# A helical minibinder against a protein tyrosine phosphatase

The target was a protein tyrosine phosphatase, an enzyme that removes phosphate from tyrosine residues. Its site consisted almost entirely of loops, some polar and some hydrophobic.

Target sequence: MIKVNDRLFVGSESDCRNGNDEWAVVHACKHPCHQGAVGYRGSLESTHPNYLVLENADDLFLNMVDPPAPLFKADSFSSFLEFAGSQWDKGKKILVHCNQGESRAPSLAMMLLAKHVRQISKESYADARNDFLKLYPWYRPGKGIQTFLSQNWQMF

Starting binder, 90 residues: DLQQAEQLLARVIELRRQLQQQNQQPNQADQQLIDQGEEVFLGVYEENQREQRRARRRGRRGGRRRRRQRRLRQALQQLLQQFQQALQQQ

Here is the predicted structure of the unmutated complex.
């Protein structure tokens, strides 16, 4: 996993771990993490209470895939900011990981730094991305999540 | 499973097109259909991407897998066009 600041880390699925009293962990991947935590394969019914998000004391599981179209739900990002913001305010270390550590997880980490921590610009997705690339040069957002965040940045 | 996913996605694409043509927002039932169809699609897409990575590591190619990949790509292109058109109306 790669350190973004003193308490924020981004990783791939090889960095996956359970949260504890020192670490909050955000699992930004449908497979294997959301599927495993909720207990399903393939797809979940959209009426399921954990359809988008499952939250425990120290872990957040997001039902998130990285397609090249903006097939994302605003609630996934709002839930992330609420959970991670709360863990940050408690002084915990935060790991955000997805499958490859290039798109979903760094996008979420960037949002936390812009919207909650205020370490980087929140003026636009493009401004936040440019600042974030100085901290995490491996950021390569998929076309879908980039489009979604560009179009909905001000909603958050 | 795959056949059901394709049918649901086709219904979602058509519903989004009709709503855009009428300049309307989805009601609760429409939104539920959209959410479910996209969730089913994303499950199939994720599995397909994982299987492709495994197949390339083993050097295997399958006709059914290639046909599924083309269908997924076509559906994504249609959805992307719909999102772009909706933004132009704002």
């Amino acid at each position: 996993m790669i350190k973004v600041n003193d308490r924020l880390f981004v990783g791939s699925e090889s960095d996956c771990r359970n949260g504890n009293d020192e670490w909050a962990v955000v699992h930004a991947c449908k497979h294997p993490c959301h599927q495993g935590a909720v207990g399903y394969r393939g797809s979940l019914e959209s009426t399921h209470p954990n359809y988008l998000v499952l939250e425990n004391a120290d872990d957040l599981f997001l039902n998130m895939v990285d397609p090249p179209a903006p097939l994302f739900k605003a609630d996934s990002f709002s839930s992330f900011l609420e959970f991670a913001g709360s863990q940050w305010d408690k002084g915990k270390k935060i790991l955000v990981h997805c499958n490859q550590g290039e798109s979903r997880a760094p996008s979420l980490a960037m949002m936390l730094l812009a919207k909650h921590v205020r370490q980087i610009s929140k003026e636009s997705y493009a401004d936040a991305r440019n600042d974030f690339l100085k901290l995490y040069p491996w950021y390569r957002p998929g076309k879908g999540i980039q489009t979604f965040l560009s179009q909905n940045w001000q909603m958050f | 499973d795959l056949q059901q996913a394709e049918q649901l996605l086709a219904r979602v694409i058509e519903l989004r097109r009709q709503l855009q043509q009428q300049n309307q927002q989805p009601n609760q039932a429409d939104q539920q259909l959209i959410d479910q169809g996209e969730e089913v699609f994303l499950g199939v897409y994720e599995e397909n991407q994982r299987e492709q990575r495994r197949a390339r590591r083993r050097g295997r190619r399958g006709g059914r897998r290639r046909r599924r990949q083309r269908r997924l790509r076509q559906a994504l292109q249609q959805l992307l066009q719909q999102f772009q058109q909706a933004l132009q109306q704002q």

All structures and binding outcomes here were computed, and none was measured. Each mutant was built on the working design, the best so far, and compared with it. Substituted residues are always the binder's, and the partners they touch are the target's.

## The second helix and its neighbors

The first mutant was Glu38Gln + Gly43Ala + Arg53Ala. Glu38 had packed on target Leu71 and formed a salt bridge with Lys73; the other two only grazed the target. The predicted outcome was a steep decline in binding. Neutral Gln38 kept Leu71 but lost the bridge, which may have contributed to a shift in pose.

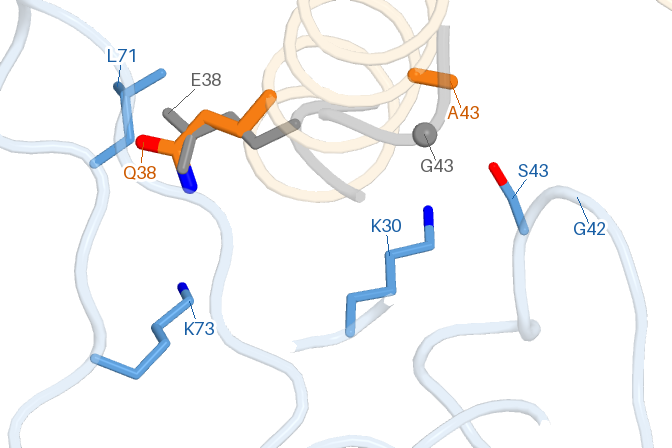
Glu38Gln and Gly43Ala near target Ser43, Leu71 and Lys73, with old side chains gray, new ones orange and target residues blue. Only one of the repeated predictions is pictured each time, with dashes for its possible hydrogen bonds; the discussion ignores those that don't recur across predictions.

In Glu39Lys + Arg53His + Phe83Tyr, Glu39 had paired with target Lys30, hydrogen-bonded to Asn63 and the Leu44 backbone, and packed on Ser43 and Tyr51. Phe83 had rested on Pro70 and Leu71. The mutant's modelled binding fell far short of the working design's. No reliable pose emerged, plausibly because Lys39 would repel Lys30.

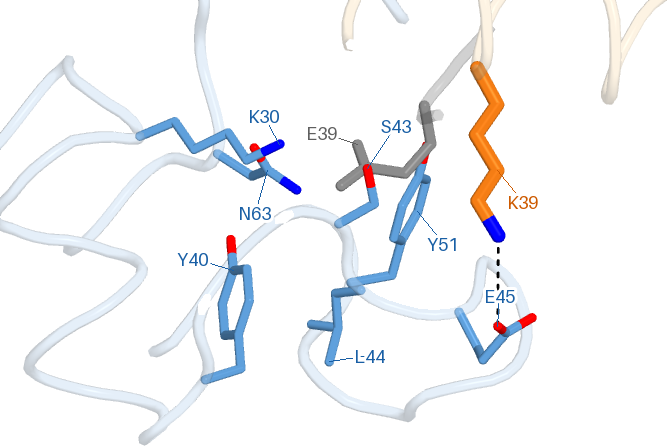
Glu39Lys with target Lys30, Leu44 and Asn63.

Gln36Met + Leu42Gly + Leu76Asp replaced Gln36, which hydrogen-bonded to target Leu44 and Ser46, and leucines covering Val65, Pro67, Pro68 and Leu71. Binding was expected to be much weaker. The placement was uncertain; polar and hydrophobic anchors had probably gone together.

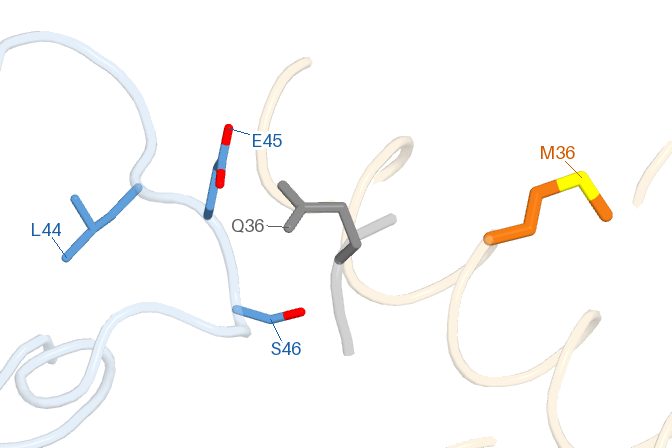
Gln36Met, laid onto the earlier pose, beside target Leu44, Glu45 and Ser46.

Next came Gly43Pro + Tyr45Lys + Leu87Val. Gly43 had lain near target Lys30, Tyr45 on Val65, Pro67 and Pro68, and Leu87 on Gln151. The computed comparison was strongly negative for binding. There was no dependable pose, and a mid-helix proline and the missing aromatic ring were both suspects.

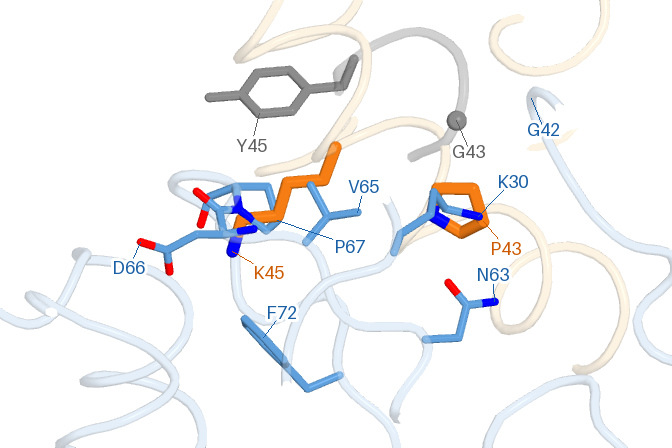
Tyr45Lys and Gly43Pro, laid onto the earlier pose, near target Lys30, Val65 and Pro67.

Gln36Tyr + Glu39Arg + Leu76Met changed both residues that bonded to the target's Leu44 backbone, plus a contact with Pro68. It made for a far worse predicted binder. In a shifted pose, Tyr36 and Met76 held nothing steadily, while Arg39 turned to Ser46 and Tyr51, apparently a poor exchange for Lys30 and Asn63.

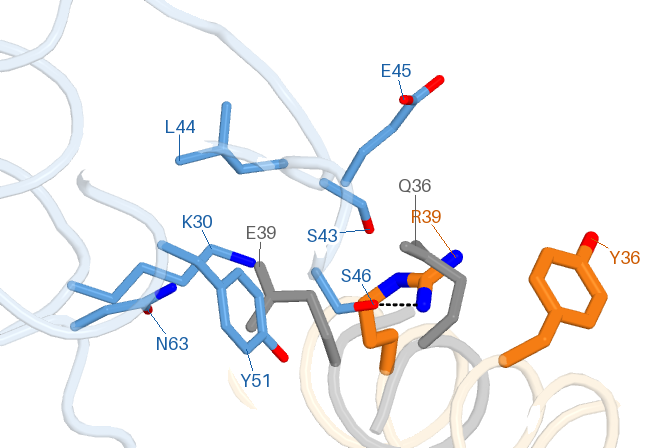
Glu39Arg and Gln36Tyr with target Lys30, Ser46 and Tyr51.

Glu39Arg + Val40Thr + Glu46Met also altered Val40, which made a backbone hydrogen bond with target Ser43, and Glu46, which packed on His31 and Val65. The modelled result was a sharp drop in binding. No convincing pose formed, again consistent with a charge clash at Lys30.

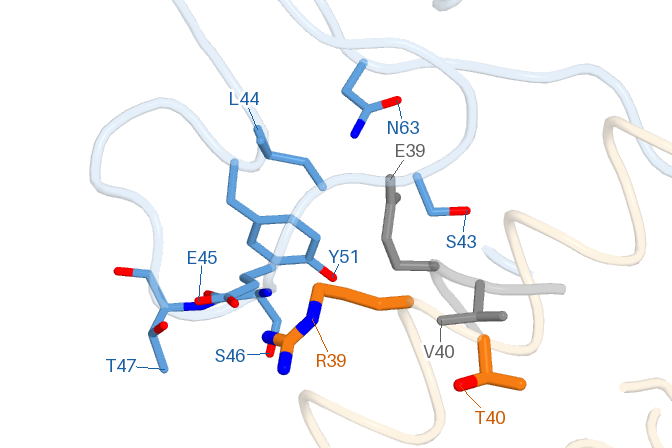
Glu39Arg and Val40Thr, laid onto the earlier pose, near target Ser43, Leu44 and Asn63.

Glu38Gln + Glu39Asp + Leu79Tyr changed the partners of target Lys73 and Lys30, and a leucine on Leu71. Its predicted binding underperformed the working design's. Asp39 retained Lys30, Leu44 and Asn63, which may explain why the loss was moderate, but Gln38 gave up Lys73 and, like Tyr79, only brushed Leu71.

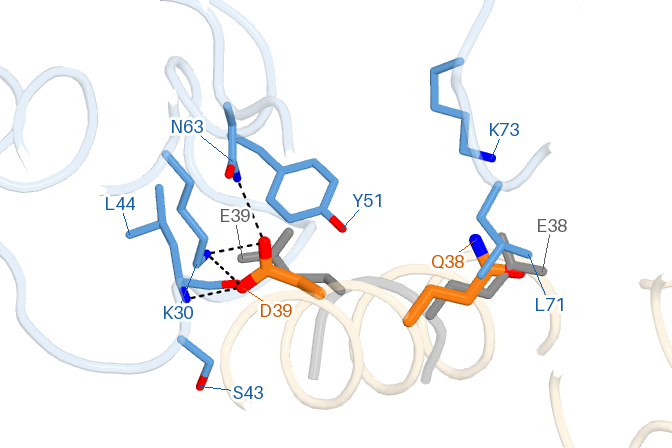
Glu39Asp and Glu38Gln with target Lys30, Asn63 and Lys73.

In Val40Ala + Leu42Gln + Arg50Lys, the old residues had touched target Ser43, the Val65/Pro67/Leu71 patch and His31, respectively. Much weaker binding was expected. Lys50 kept His31, but Ala40 lost its hydrogen bond. Gln42 bonded to the Leu71 backbone and left Pro67, suggesting that a polar group covered this patch poorly.

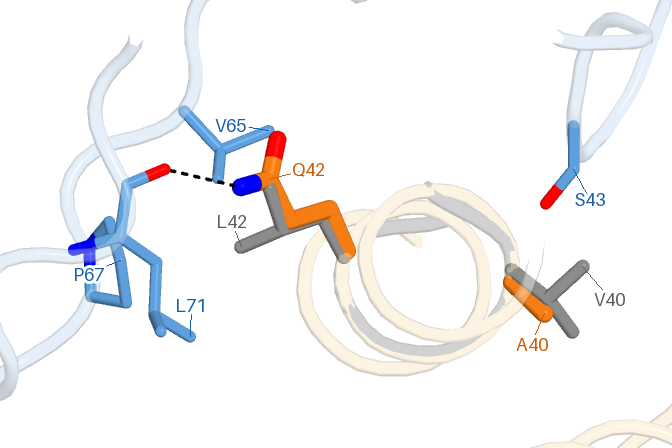
Leu42Gln and Val40Ala with target Ser43, Val65, Pro67 and Leu71.

Glu39Leu + Gly43Tyr + Leu80Ile replaced the partner of target Lys30 and two marginal contacts. The computed effect on binding was heavily unfavorable. The pose moved, Tyr43 met target Gly42, and Leu39 kept only Tyr51, presumably because hydrocarbon could not replace the carboxylate's bonds.

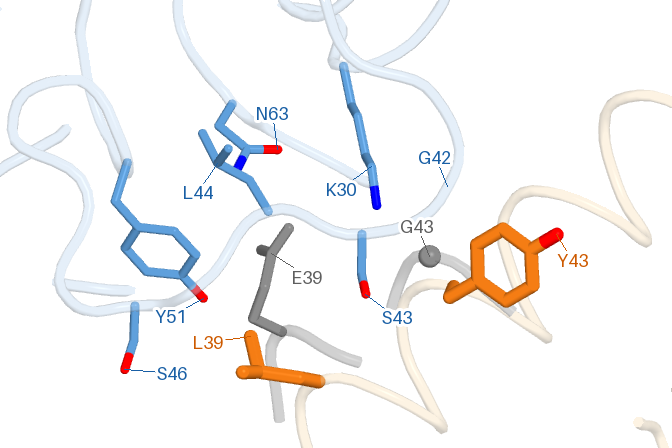
Glu39Leu and Gly43Tyr with target Lys30, Gly42 and Tyr51.

Asp35Glu + Glu38Gly + Leu42Ile changed both acids paired with target Lys73, and the leucine over Val65, Pro67 and Leu71. This gave a much poorer predicted binder. The pose shifted, Ile42 missed Pro67, and neither salt bridge survived, so charge alone seemed insufficient at position 35.

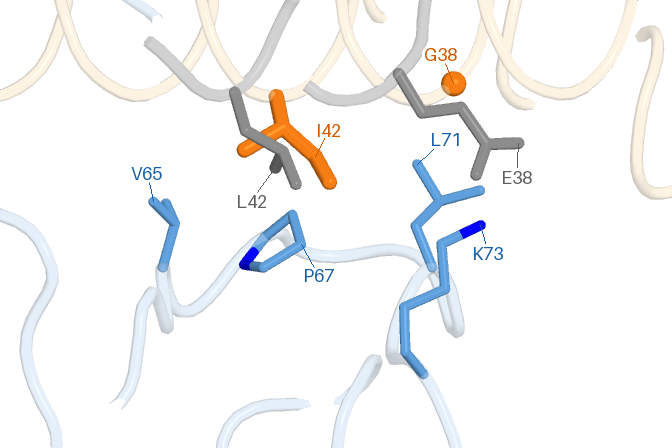
Leu42Ile and Glu38Gly with target Val65, Pro67, Leu71 and Lys73.

Glu39Tyr + Val40Leu + Leu42Tyr enlarged residues facing target Lys30, Ser43 and Val65. The prediction was a large decline in binding. The binder found no trustworthy pose, perhaps through crowding as well as the lost charge.

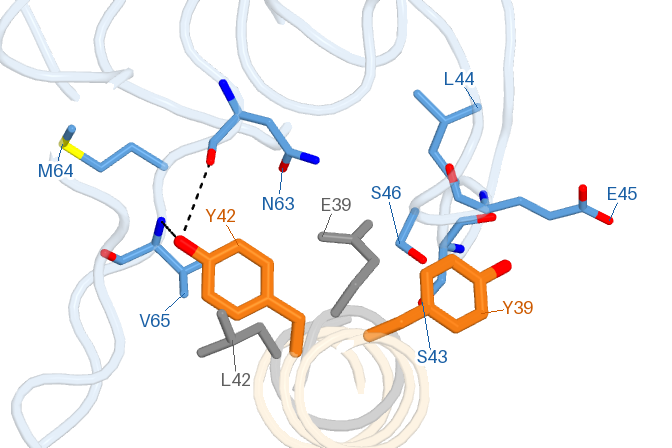
Glu39Tyr and Leu42Tyr near target Ser43, Asn63 and Val65.

Glu39Thr + Leu42Ile + Leu79Ile replaced the acid at target Lys30 and two leucines on Leu71. Modelled binding trailed the working design's badly. Its position was unresolved; threonine lacks glutamate's reach and charge, and all three β-branched residues may have strained the helices.

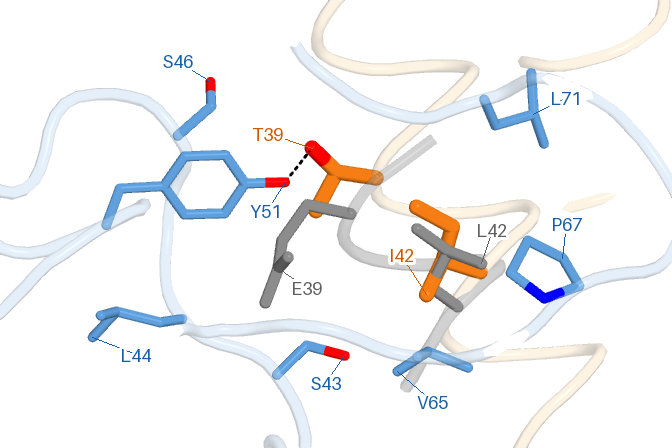
Glu39Thr and Leu42Ile near target Leu44, Val65 and Leu71.

## Around the target's Ala69 and Leu71

With the starting sequence still the working design, the next mutant was Gln28Pro + Phe41Val + Arg68Trp. Only Phe41 had made a steady contact, on target Leu71. Binding was expected to be stronger, and this became the working design. Val41 scarcely reached Leu71, and Pro28 and Trp68 had no steady partners. However, the binder's first helix engaged: Leu9 and Ile13 packed on Ala69, and Arg16 bonded to the Pro70 backbone. The smaller valine may have made room, though no substitution was tested alone.

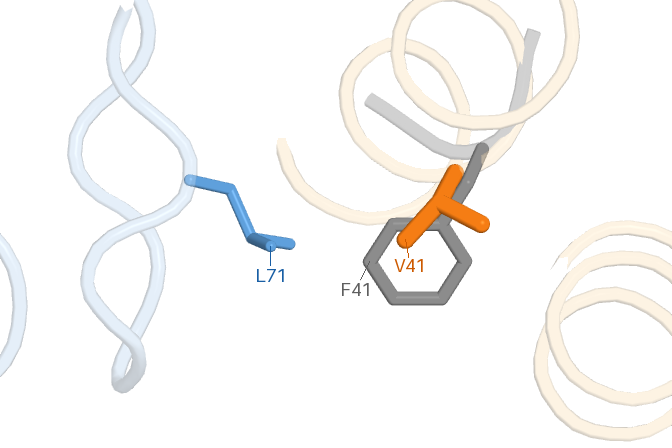
Phe41Val beside target Leu71.

Leu9Ala + Leu42Ile + Arg53Lys followed. Leu9 had packed on target Ala69, Leu42 on its usual patch, and Arg53, by now, on Asn99 and Gln100. The computed comparison went strongly against binding. In a displaced pose, Ala9 moved to Leu71, Lys53 disengaged and Ile42 kept only Val65. Isoleucine had again missed Pro67, hinting that leucine's shape mattered.

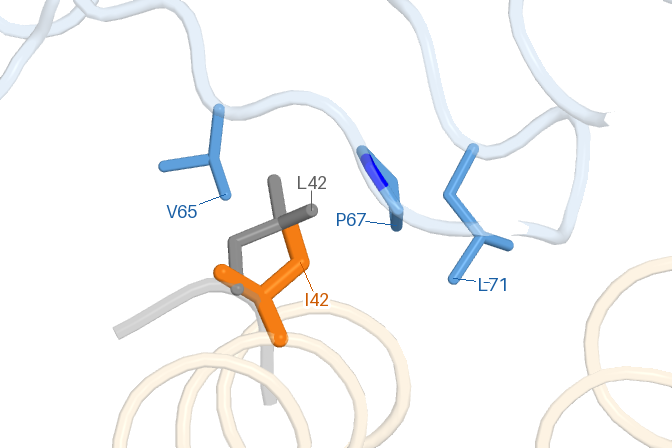
Leu42Ile with target Val65, Pro67 and Leu71.

## The polar face, from Lys30 to Lys73

In Asp1Asn + Val40Asn + Gly43Asp, Asp1 had no steady partner, Val40 now only grazed target Ser43, and Gly43 skimmed Lys30 and Ser43. The combination made for a better predicted binder and became the working design. Asn40 hydrogen-bonded to Ser43, and Asp43 packed on Lys30, Gly42 and Ser43. Small polar side chains probably suited this loop, although their separate contributions were unknown.

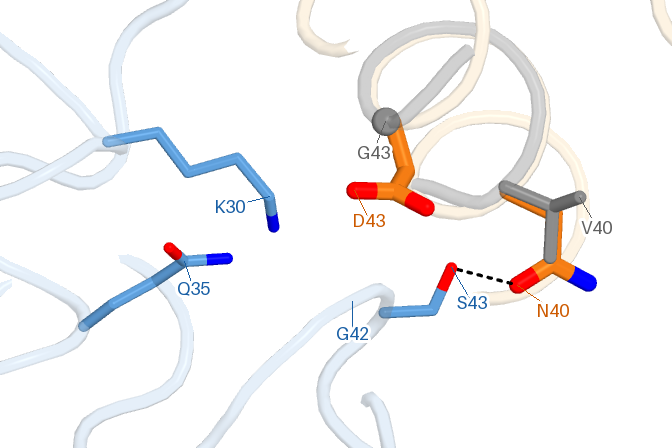
Gly43Asp and Val40Asn with target Lys30, Gly42 and Ser43.

Ile13Tyr + Glu39Met + Arg50Tyr altered contacts with target Ala69 and Leu71, the Lys30 region, and His31. The modelled outcome was a severe decline in binding. Tyr13 moved to Pro70 and Gln151, Tyr50 kept His31, and Met39 touched only Tyr51. Asp43 took up a salt bridge with Lys30, but apparently could not replace Glu39's wider network.

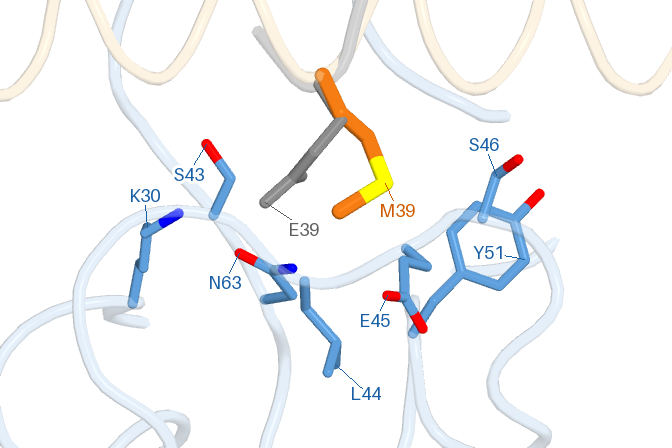
Glu39Met with target Lys30, Tyr51 and Asn63.

In Gln32His + Asp35Gly + Glu38Tyr, Gln32 had touched target Ser46 and Thr47, Asp35 had bonded to Tyr51, and both acids had paired with Lys73. Predicted binding fell far below the working design's. His32 and Gly35 made only glancing contacts, and Tyr38 packed on Leu71, which seemingly did not repay the lost salt bridges.

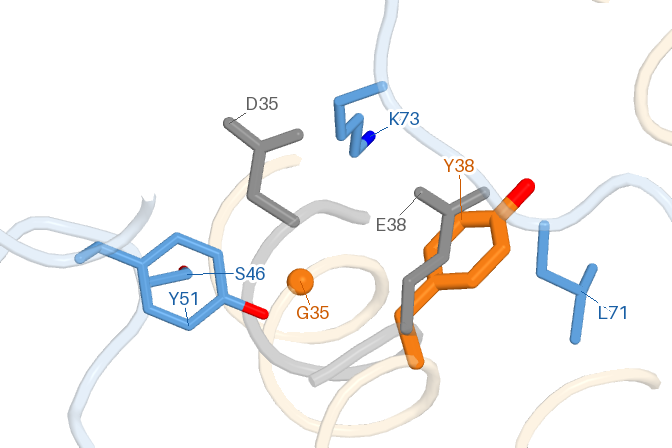
Glu38Tyr and Asp35Gly with target Tyr51, Leu71 and Lys73.

In Gln36Arg + Tyr45Phe + Gln49Tyr, Gln36 had bonded to the backbone of target Leu44 and Ser46, Tyr45 had covered Pro67 and Pro68, and Gln49 had bonded to the Asp66 backbone. Weaker binding was expected. Phe45 kept both prolines, Arg36 paired with Glu45 and Tyr49 packed on Gln100, but the vanished backbone hydrogen bonds were probably worth more.

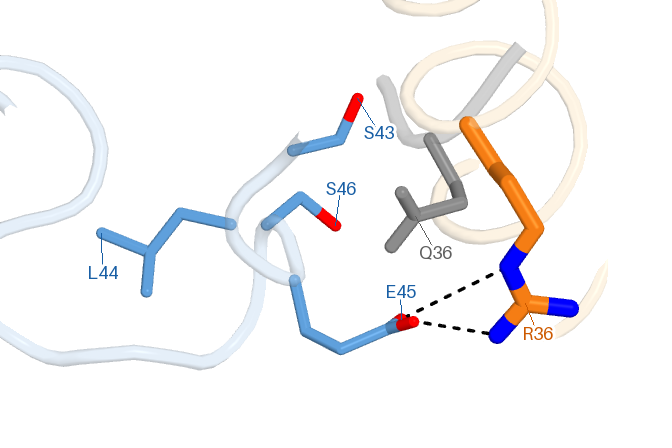
Gln36Arg with target Leu44, Glu45 and Ser46.

## What this target wants

The best design carried Gln28Pro + Phe41Val + Arg68Trp and Asp1Asn + Val40Asn + Gly43Asp. It was predicted to bind far better than the start, with a confidently modelled interface.

Final sequence: NLQQAEQLLARVIELRRQLQQQNQQPNPADQQLIDQGEENVLDVYEENQREQRRARRRGRRGGRRRRWQRRLRQALQQLLQQFQQALQQQ

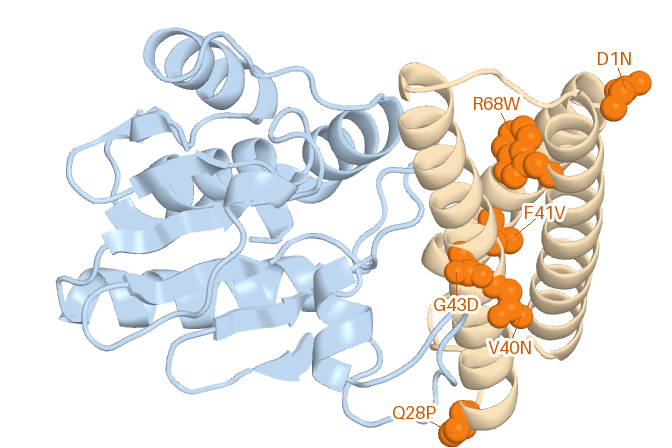
The final complex, with the target pale blue, the binder pale orange and side chains that differ from the start as orange spheres.

Because substitutions came in groups, preferences at single positions remain inferences. The predictions favored binder Glu39 at the center, joining target Lys30, Asn63 and the Leu44 backbone, with Asp35 and Glu38 facing Lys73. They favored amides at 36 and 49 for the target's backbone, and small polar residues, Asn40 and Asp43, beside its Ser43.

On the hydrophobic side, they favored binder Leu42 and an aromatic ring at 45 over the target's Val65 to Pro68 stretch. A smaller residue at 41 accompanied Leu9, Ile13 and Arg16 settling on the loop from Ala69 to Phe72.

The predictions argued against basic or uncharged residues at 39, stripping the acids from Lys73, proline or glycine substitutions in the contacting part of the second helix, and replacing Leu42, even with isoleucine.